Q: What surface does this 66-residue minibinder cover on its target, a SET domain-containing protein?

The target is: MALPQGTYETLDDIPAHVWKGLPNSMKLGPSAVNPNRIGVWASRLIPKGKRFGPFVGERKKRSQVTSNVYMWEVYFPASGWMCVDATDPMKGNWLRYVNWARSSQEQNLFPLEINRAIYYKVLRWKPRFKKNKNPHCCIIS

The starting binder is: MTAEERLFERFKARGAIEFPDEAEELGLIEELAREIVEAVVENFDGSEDELFQQFSIQYRNRARRQ

The predicted pose of the binder on its target:
Amino acid sequence: MALPQGTYETLDDIPAHVWKGLPNSMKLGPSAVNPNRIGVWASRLIPKGKRFGPFVGERKKRSQVTSNVYMWEVYFPASGWMCVDATDPMKGNWLRYVNWARSSQEQNLFPLEINRAIYYKVLRWKPRFKKNKNPHCCIIS
Amino acid sequence: MTAEERLFERFKARGAIEFPDEAEELGLIEELAREIVEAVVENFDGSEDELFQQFSIQYRNRARRQ
């Protein structure tokens, strides 16, 4: 079943391979931006410029994807635009739990396409992140 | 012209069509595009072509979620 935006996620639903792949500097817990979802939290300060990735998912055509919450579109010269789709938690890594920003003011991770894969780069902490009550919550746009 | 202005003008001229492979039209949402240009220039170090590719991918992903 597809997990549309706003679907409840619980810690019990997180696959073992996701926990195994989670960096020691990161924790999974309730999202700061969407209480119905799991988010990623830094357990310590992460240096600006640190990169995490690649974002793991199934390569699909957009017509085969049921939700845009857990996926990235990437261009492949031979195939055209494809989705790297982690809607199924068994088919993604821990990065699927990084939530989308509601505004650029929330964002502390920046997406980069490197060699047809998506990586998440740590931005400088900005004062506006205090608005989310905990500056350790990882948010991407 | 600044790097930001050059990147934005390049997108207006051909960015929406540089990766044509589907019938769906993205259109130009100027405020979103300017936000993404600024973010790419600030946070990615590369040639103009590399910056434009980053912009295009990020714009597509952001615009299709609006």

A: It covers mostly strands and nearby loops. The binder's helix 2 and the following loop lie against target Phe110, Leu112, Lys121 and Leu123, while helix 3 runs past target Glu113, Trp81 and Glu73. All structures and binding outcomes here are computed, not measured.

Q: Say what Arg60Trp and Asn61Leu, in the binder's helix 3, do to the interaction.

A: They are predicted to loosen it greatly. In the starting binder, Arg60 forms a salt bridge with target Glu73, and Asn61 hydrogen-bonds to that residue's backbone. The hydrophobic replacements cannot reproduce these links, which may explain the loss, but the modelled complex is too uncertain to reveal new contacts.

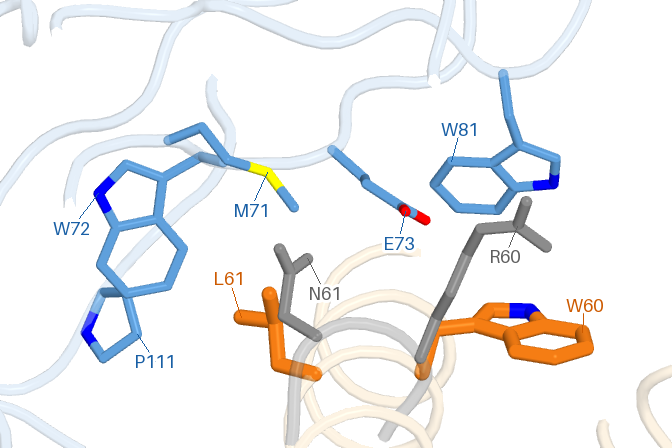
Arg60Trp and Asn61Leu near target Trp72, Glu73 and Trp81, with old side chains gray, new ones orange and target residues blue. These views use one predicted model apiece and draw its polar contacts as dashes; a bond that most other predictions lack is treated as absent in the text.

Q: Could Arg60Lys with Arg62Glu, on the same binder helix, weaken the interaction?

A: Yes, weakening is predicted. Lys60 still rests against target Glu73 and Trp81 but lacks the salt bridge, while binder Glu62 keeps the hydrogen bond to target Ser141. Arginine's broad charged tip may reach Glu73 better, though neither substitution is tested alone.

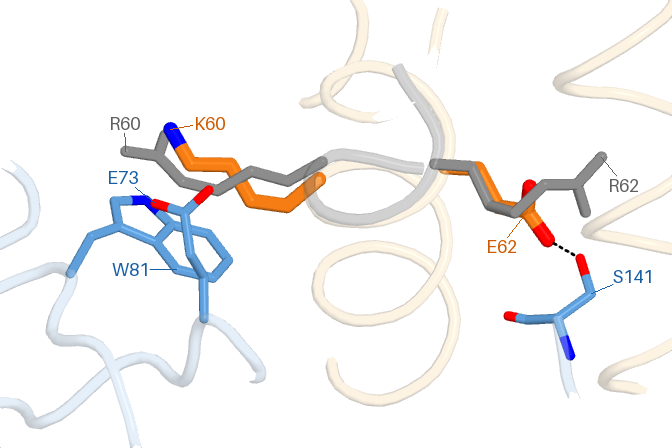
Arg60Lys and Arg62Glu with target Glu73, Trp81 and Ser141.

Q: I'm thinking about Phe19Trp, Asp21His and Glu22Met in the first loop, plus Gln58Leu in helix 3. Worth it?

A: Not for binding; little change is expected. Position 19 loses target Trp81, and none of the new loop residues makes a lasting contact. Leu58 stays against target Phe110 and Pro111 but cannot hydrogen-bond to the Pro111 backbone. A new bond from binder Gln53 to target Glu113 may compensate.

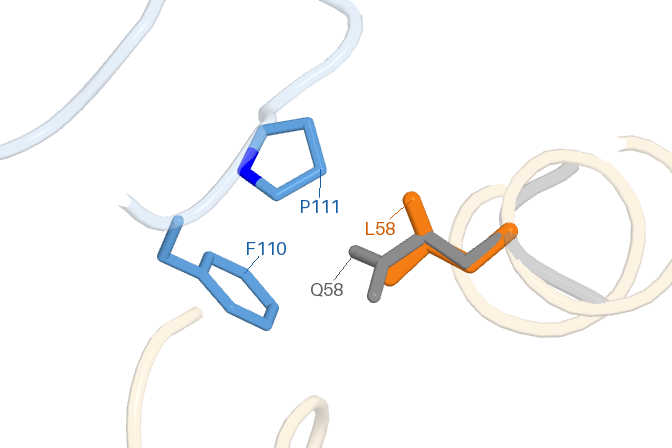
Gln58Leu beside target Phe110 and Pro111.

Q: How would you characterise the impact of Val40Trp in helix 2 and Ile57Phe in helix 3 on the bound state?

A: It is predicted to be destabilised. Trp40 reaches target Leu112, and Phe57 leaves target Trp81 for a wider patch including Trp72, Val74 and Ile118. However, the binder shifts, and its Asn43 loses target Phe110 and Lys121. The extra bulk may disturb the fit elsewhere.

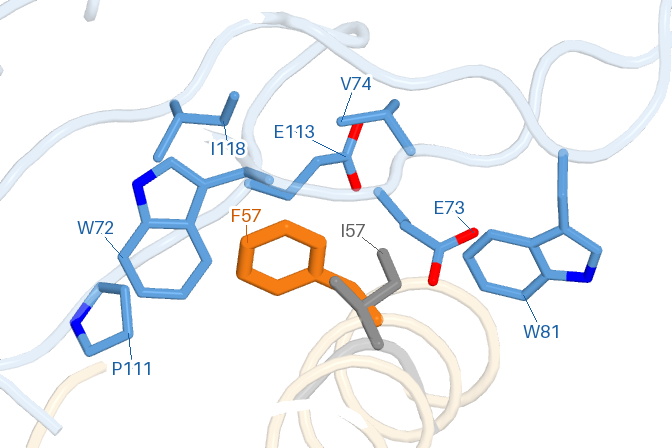
Ile57Phe among target residues including Trp72, Val74, Trp81 and Ile118.

Q: Does the binder bind better with Gln53His in helix 3?

A: Yes, it is predicted to. Gln53 only grazes target Glu113, whereas His53 lies against it and forms a hydrogen bond, and binder Ile57 gains target Val74. The ring plausibly offers both a packing face and a donor for the carboxylate. This becomes the parent sequence, on which further steps build.

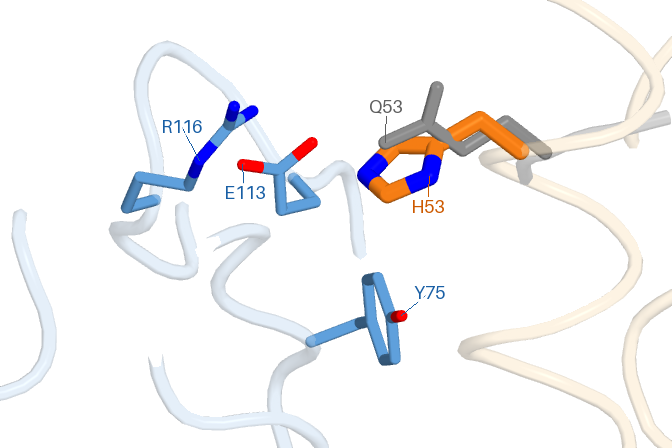
Gln53His with target Tyr75, Glu113 and Arg116.

Q: Can you tell me whether Gln58Asn makes this a weaker binder?

A: Yes, a weaker one in the prediction. The shorter amide keeps target Phe110 but loses both packing and hydrogen bonding to Pro111. The binder also moves, taking its Phe19 off target Tyr75 and Trp81. Asparagine seems to lack the reach in this setting.

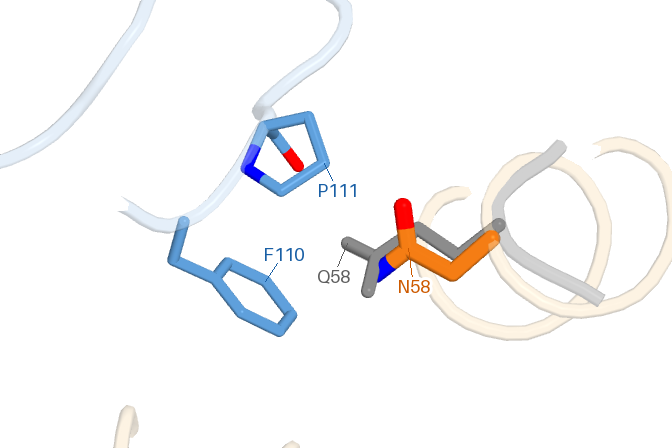
Gln58Asn beside target Phe110 and Pro111.

Q: Say what Ser56Arg, in helix 3, does to the interaction.

A: It loosens the modelled interaction sharply. Serine and arginine alike only brush target Trp81. The binder shifts, its Phe19 leaving target Tyr75 and Trp81 and its Asn43 leaving target Phe110, but the contacts do not explain so large a drop.

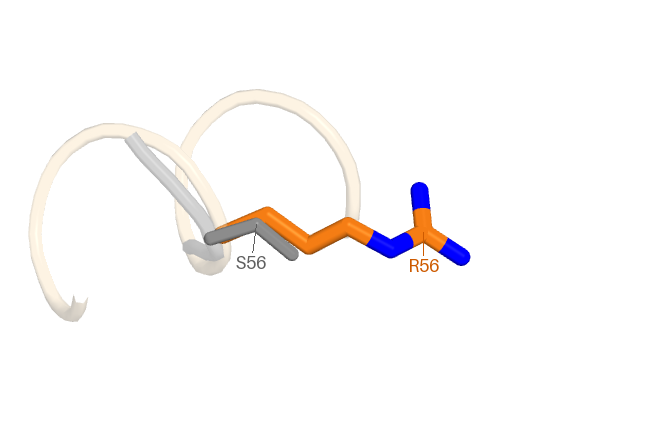
Ser56Arg, with no target residue near enough to be drawn.

Q: Could Ala39Tyr in helix 2, with Asn43Asp in the following loop, weaken the interaction?

A: Unlikely; it is expected to stay similar. Tyr39 keeps alanine's contact with target Phe110, adding Leu123 and a backbone hydrogen bond with Lys121. Position 43 trades its own Phe110 contact and backbone bond for a salt bridge to Lys121. The binder moves and its Phe19 and Phe44 lose contacts, perhaps cancelling the gains. The parent sequence stays.

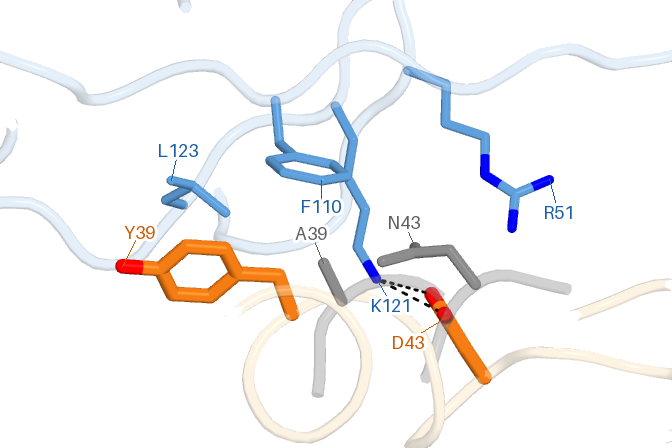
Ala39Tyr and Asn43Asp near target Arg51, Phe110, Lys121 and Leu123, with the old binder laid onto the new pose.

Q: What about Asn43Asp with Gln58His? Worth it?

A: Probably not; binding is predicted to fall. Asp43 forms salt bridges with target Arg51 and Lys121, and His58 preserves glutamine's contacts with target Phe110 and Pro111. These look favourable, so the cost may lie in the accompanying shift, which again detaches binder Phe19.

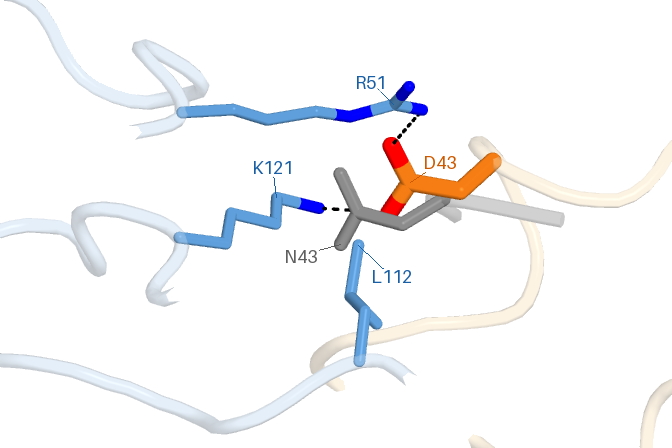
Asn43Asp near target Arg51, Leu112 and Lys121, with the old binder superimposed on the new pose.

Q: How do Glu35His in helix 2 and Asn43Tyr affect the bound state?

A: The computed bound state is strongly destabilised. His35 settles against target Ser104, which glutamate hardly reaches, and Tyr43 keeps asparagine's contacts while adding target Leu123. Binder Phe19 loses its partners, but that also happens in a neutral step, so the size of the loss is unexplained.

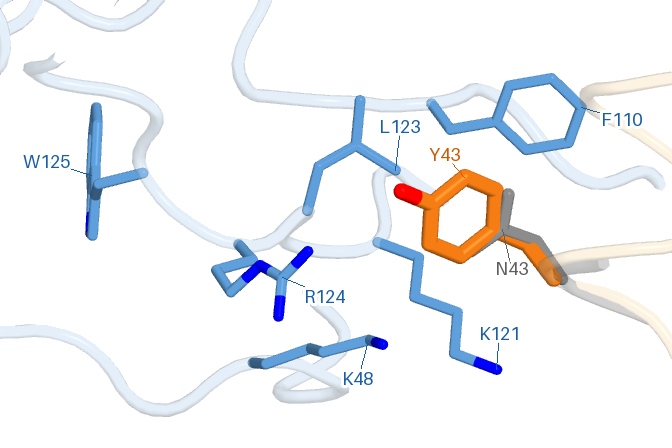
Asn43Tyr among target residues including Phe110, Lys121 and Leu123.

Q: Is binding better with the loop substitutions Glu22Thr and Asn43Asp?

A: No, it is predicted to be worse. Asp43 again pairs with target Arg51 and Lys121, but Thr22 gives up the parent's contact with target Trp81, as does binder Phe19 when the binder shifts. The salt bridges appear insufficient to carry the design.

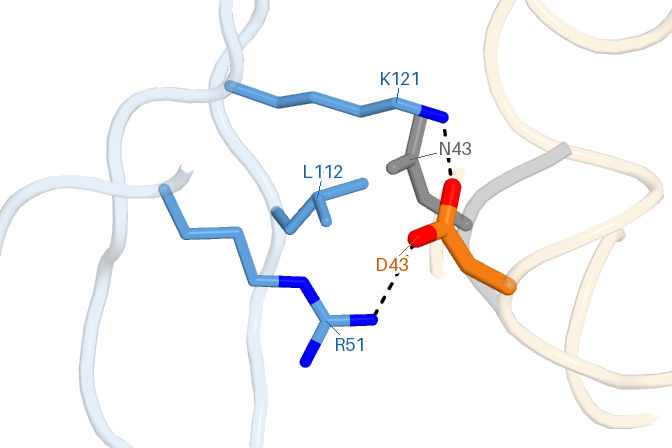
Asn43Asp with target Arg51, Leu112 and Lys121, the old binder overlaid on the new pose.

Q: I wonder whether Ala39Tyr alone makes a weaker binder.

A: Yes, weaker, as modelled. Tyrosine adds target Leu123 to the Phe110 contact, but without the Lys121 backbone bond seen alongside binder Asp43. Binder Ile57 also loses target Val74. The large ring's value may depend on its neighbours.

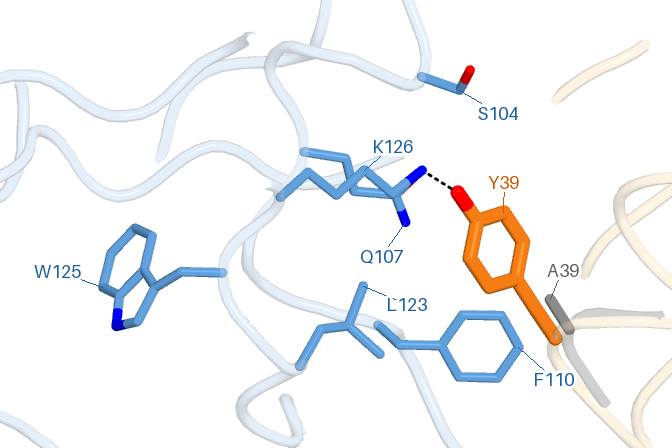
Ala39Tyr with target residues including Phe110 and Leu123.

Q: Say what Ala39Tyr, Asn43Asp, Ile57Val and Gln58Asn do together.

A: They tighten the predicted interaction, giving a new parent sequence. The binder repositions, with Tyr39 against target Phe110 and Leu123 and making the backbone bond with Lys121, and Asp43 bridging to target Arg51 and Lys121. The smaller Val57 drops target Val74 but keeps Trp81 and Glu113, and binder Asn58 now reaches the target's Pro111 backbone.

Binder Phe19 and Phe44 lose contacts, while helix 2 gains them at target Ser104 and Phe110. Since Ala39Tyr and Gln58Asn each fare worse alone, the substitutions seem to cooperate, and none earns sole credit.

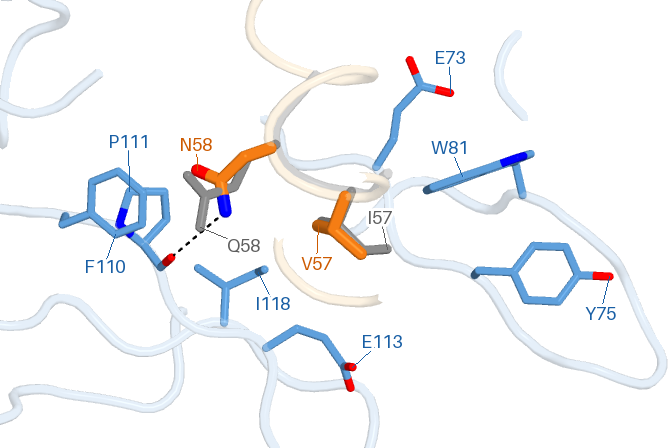
Ile57Val and Gln58Asn near target Trp81, Phe110, Pro111 and Glu113.

Q: Could Glu31Lys in helix 2 and Arg65Trp in helix 3 weaken the interaction?

A: Unlikely; the prediction is about the same. Lys31 loses glutamate's hydrogen bond to target Ser104, while Trp65 keeps target Trp100 and spreads onto Asn68 and Val69. The effects may offset each other, and neither substitution is kept.

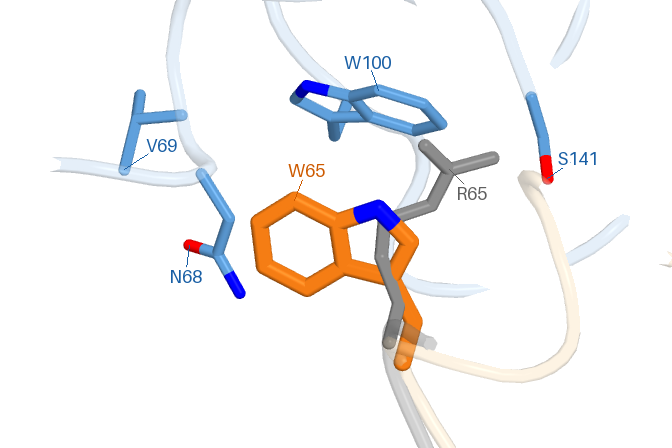
Arg65Trp with target Asn68, Val69, Trp100 and Ser141.

Q: Would Arg60Ala and Arg62Val in the binder be worthwhile?

A: Probably not; a steep fall in binding is predicted. Ala60 still touches target Trp81 but loses Glu73 entirely, and Val62 cannot keep the hydrogen bond to target Ser141. Binder Arg64 also lets go of target Met71. Short nonpolar side chains seem ill suited to these polar partners.

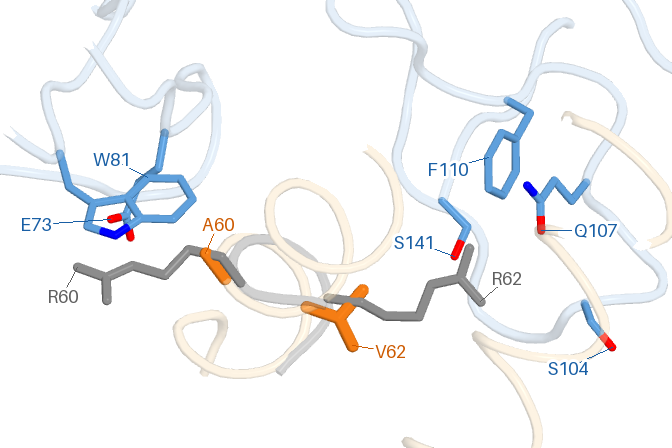
Arg60Ala and Arg62Val with target residues including Glu73, Trp81 and Ser141.

Q: How would you describe the bound state with Leu32Ala in helix 2 and Val57Ile?

A: Less stable, by prediction. Ile57 regains target Val74, but binder Glu31 and Ile36 lose target Ser104 and Phe110 respectively, and binder Glu42 switches from target Lys121 to Lys48. Position 32 has no consistent target contact either way. Isoleucine may fit this arrangement poorly, or alanine may support the binder's fold less well; the step cannot separate them.

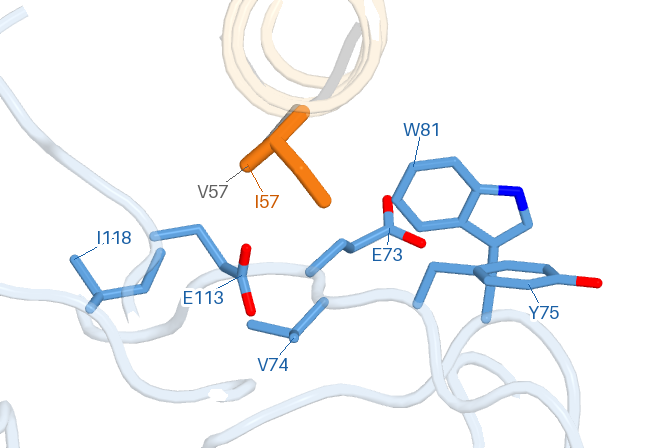
Val57Ile near target Val74, Trp81 and Glu113.

Q: Does the binder bind better with Ile17Glu in helix 1 and Ser56Arg?

A: Yes, better binding is predicted, and both enter the parent sequence. Arg56 now lies against target Trp81, which serine scarcely meets; arginine's flat, charged end often suits aromatic rings. Binder Glu42 gains a salt bridge to target Lys48 and binder His53 meets target Tyr75, though binder Ile36 and Asp43 lose some packing. Position 17 stays off the interface. Ser56Arg alone fares far worse in the earlier parent, so the difference may come from the repositioned binder, from Glu17, or both.

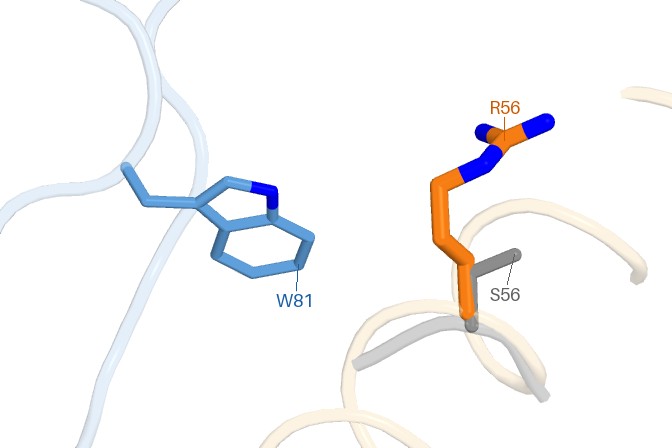
Ser56Arg beside target Trp81.

Q: Which design is best overall?

A: The one carrying Ile17Glu, Ala39Tyr, Asn43Asp, Gln53His, Ser56Arg, Ile57Val and Gln58Asn. It is predicted to bind far better than the start, with a confidently modelled interface.

Its sequence is: MTAEERLFERFKARGAEEFPDEAEELGLIEELAREIVEYVVEDFDGSEDELFHQFRVNYRNRARRQ

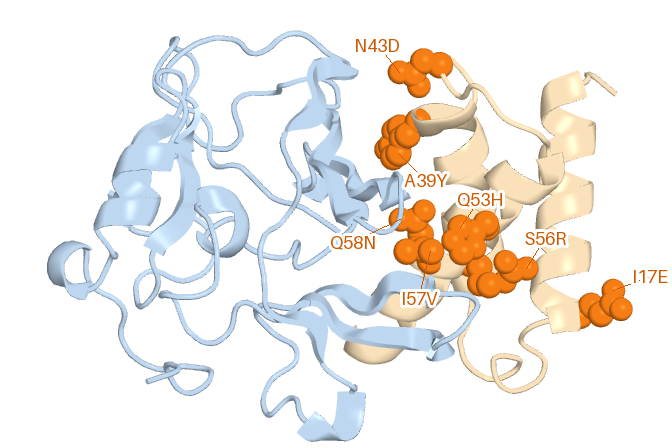
The whole final complex, with the target pale blue, the binder pale orange and side chains that differ from the start as orange spheres.

Q: What does this target want from a binder?

A: The predictions favour nonpolar packing bordered by matched charges. Binder Tyr39 and Val40 cover target Phe110, Leu112 and Leu123, while acidic residues at binder positions 42 and 43 meet target Lys48, Arg51 and Lys121.

On helix 3, they favour histidine at 53, the only substitution to help alone, and a compact hydrophobic residue at 57, with arginine at 56 against target Trp81 in the final context. Amides at binder positions 54, 58 and 61 bond to the target's strand backbone. The binder's arginines at 60 and 64 pair with target Glu73, and its Arg62 bonds to target Ser141.

They disfavour every tested combination that replaces binder Arg60, as well as bulky aromatics at 40 and 57 together, and His35 with Tyr43. Binder Tyr39, Asp43, Arg56 and Asn58 are favoured only in particular combinations, so each is best judged by how the whole binder sits, since added contacts alone do not predict a gain.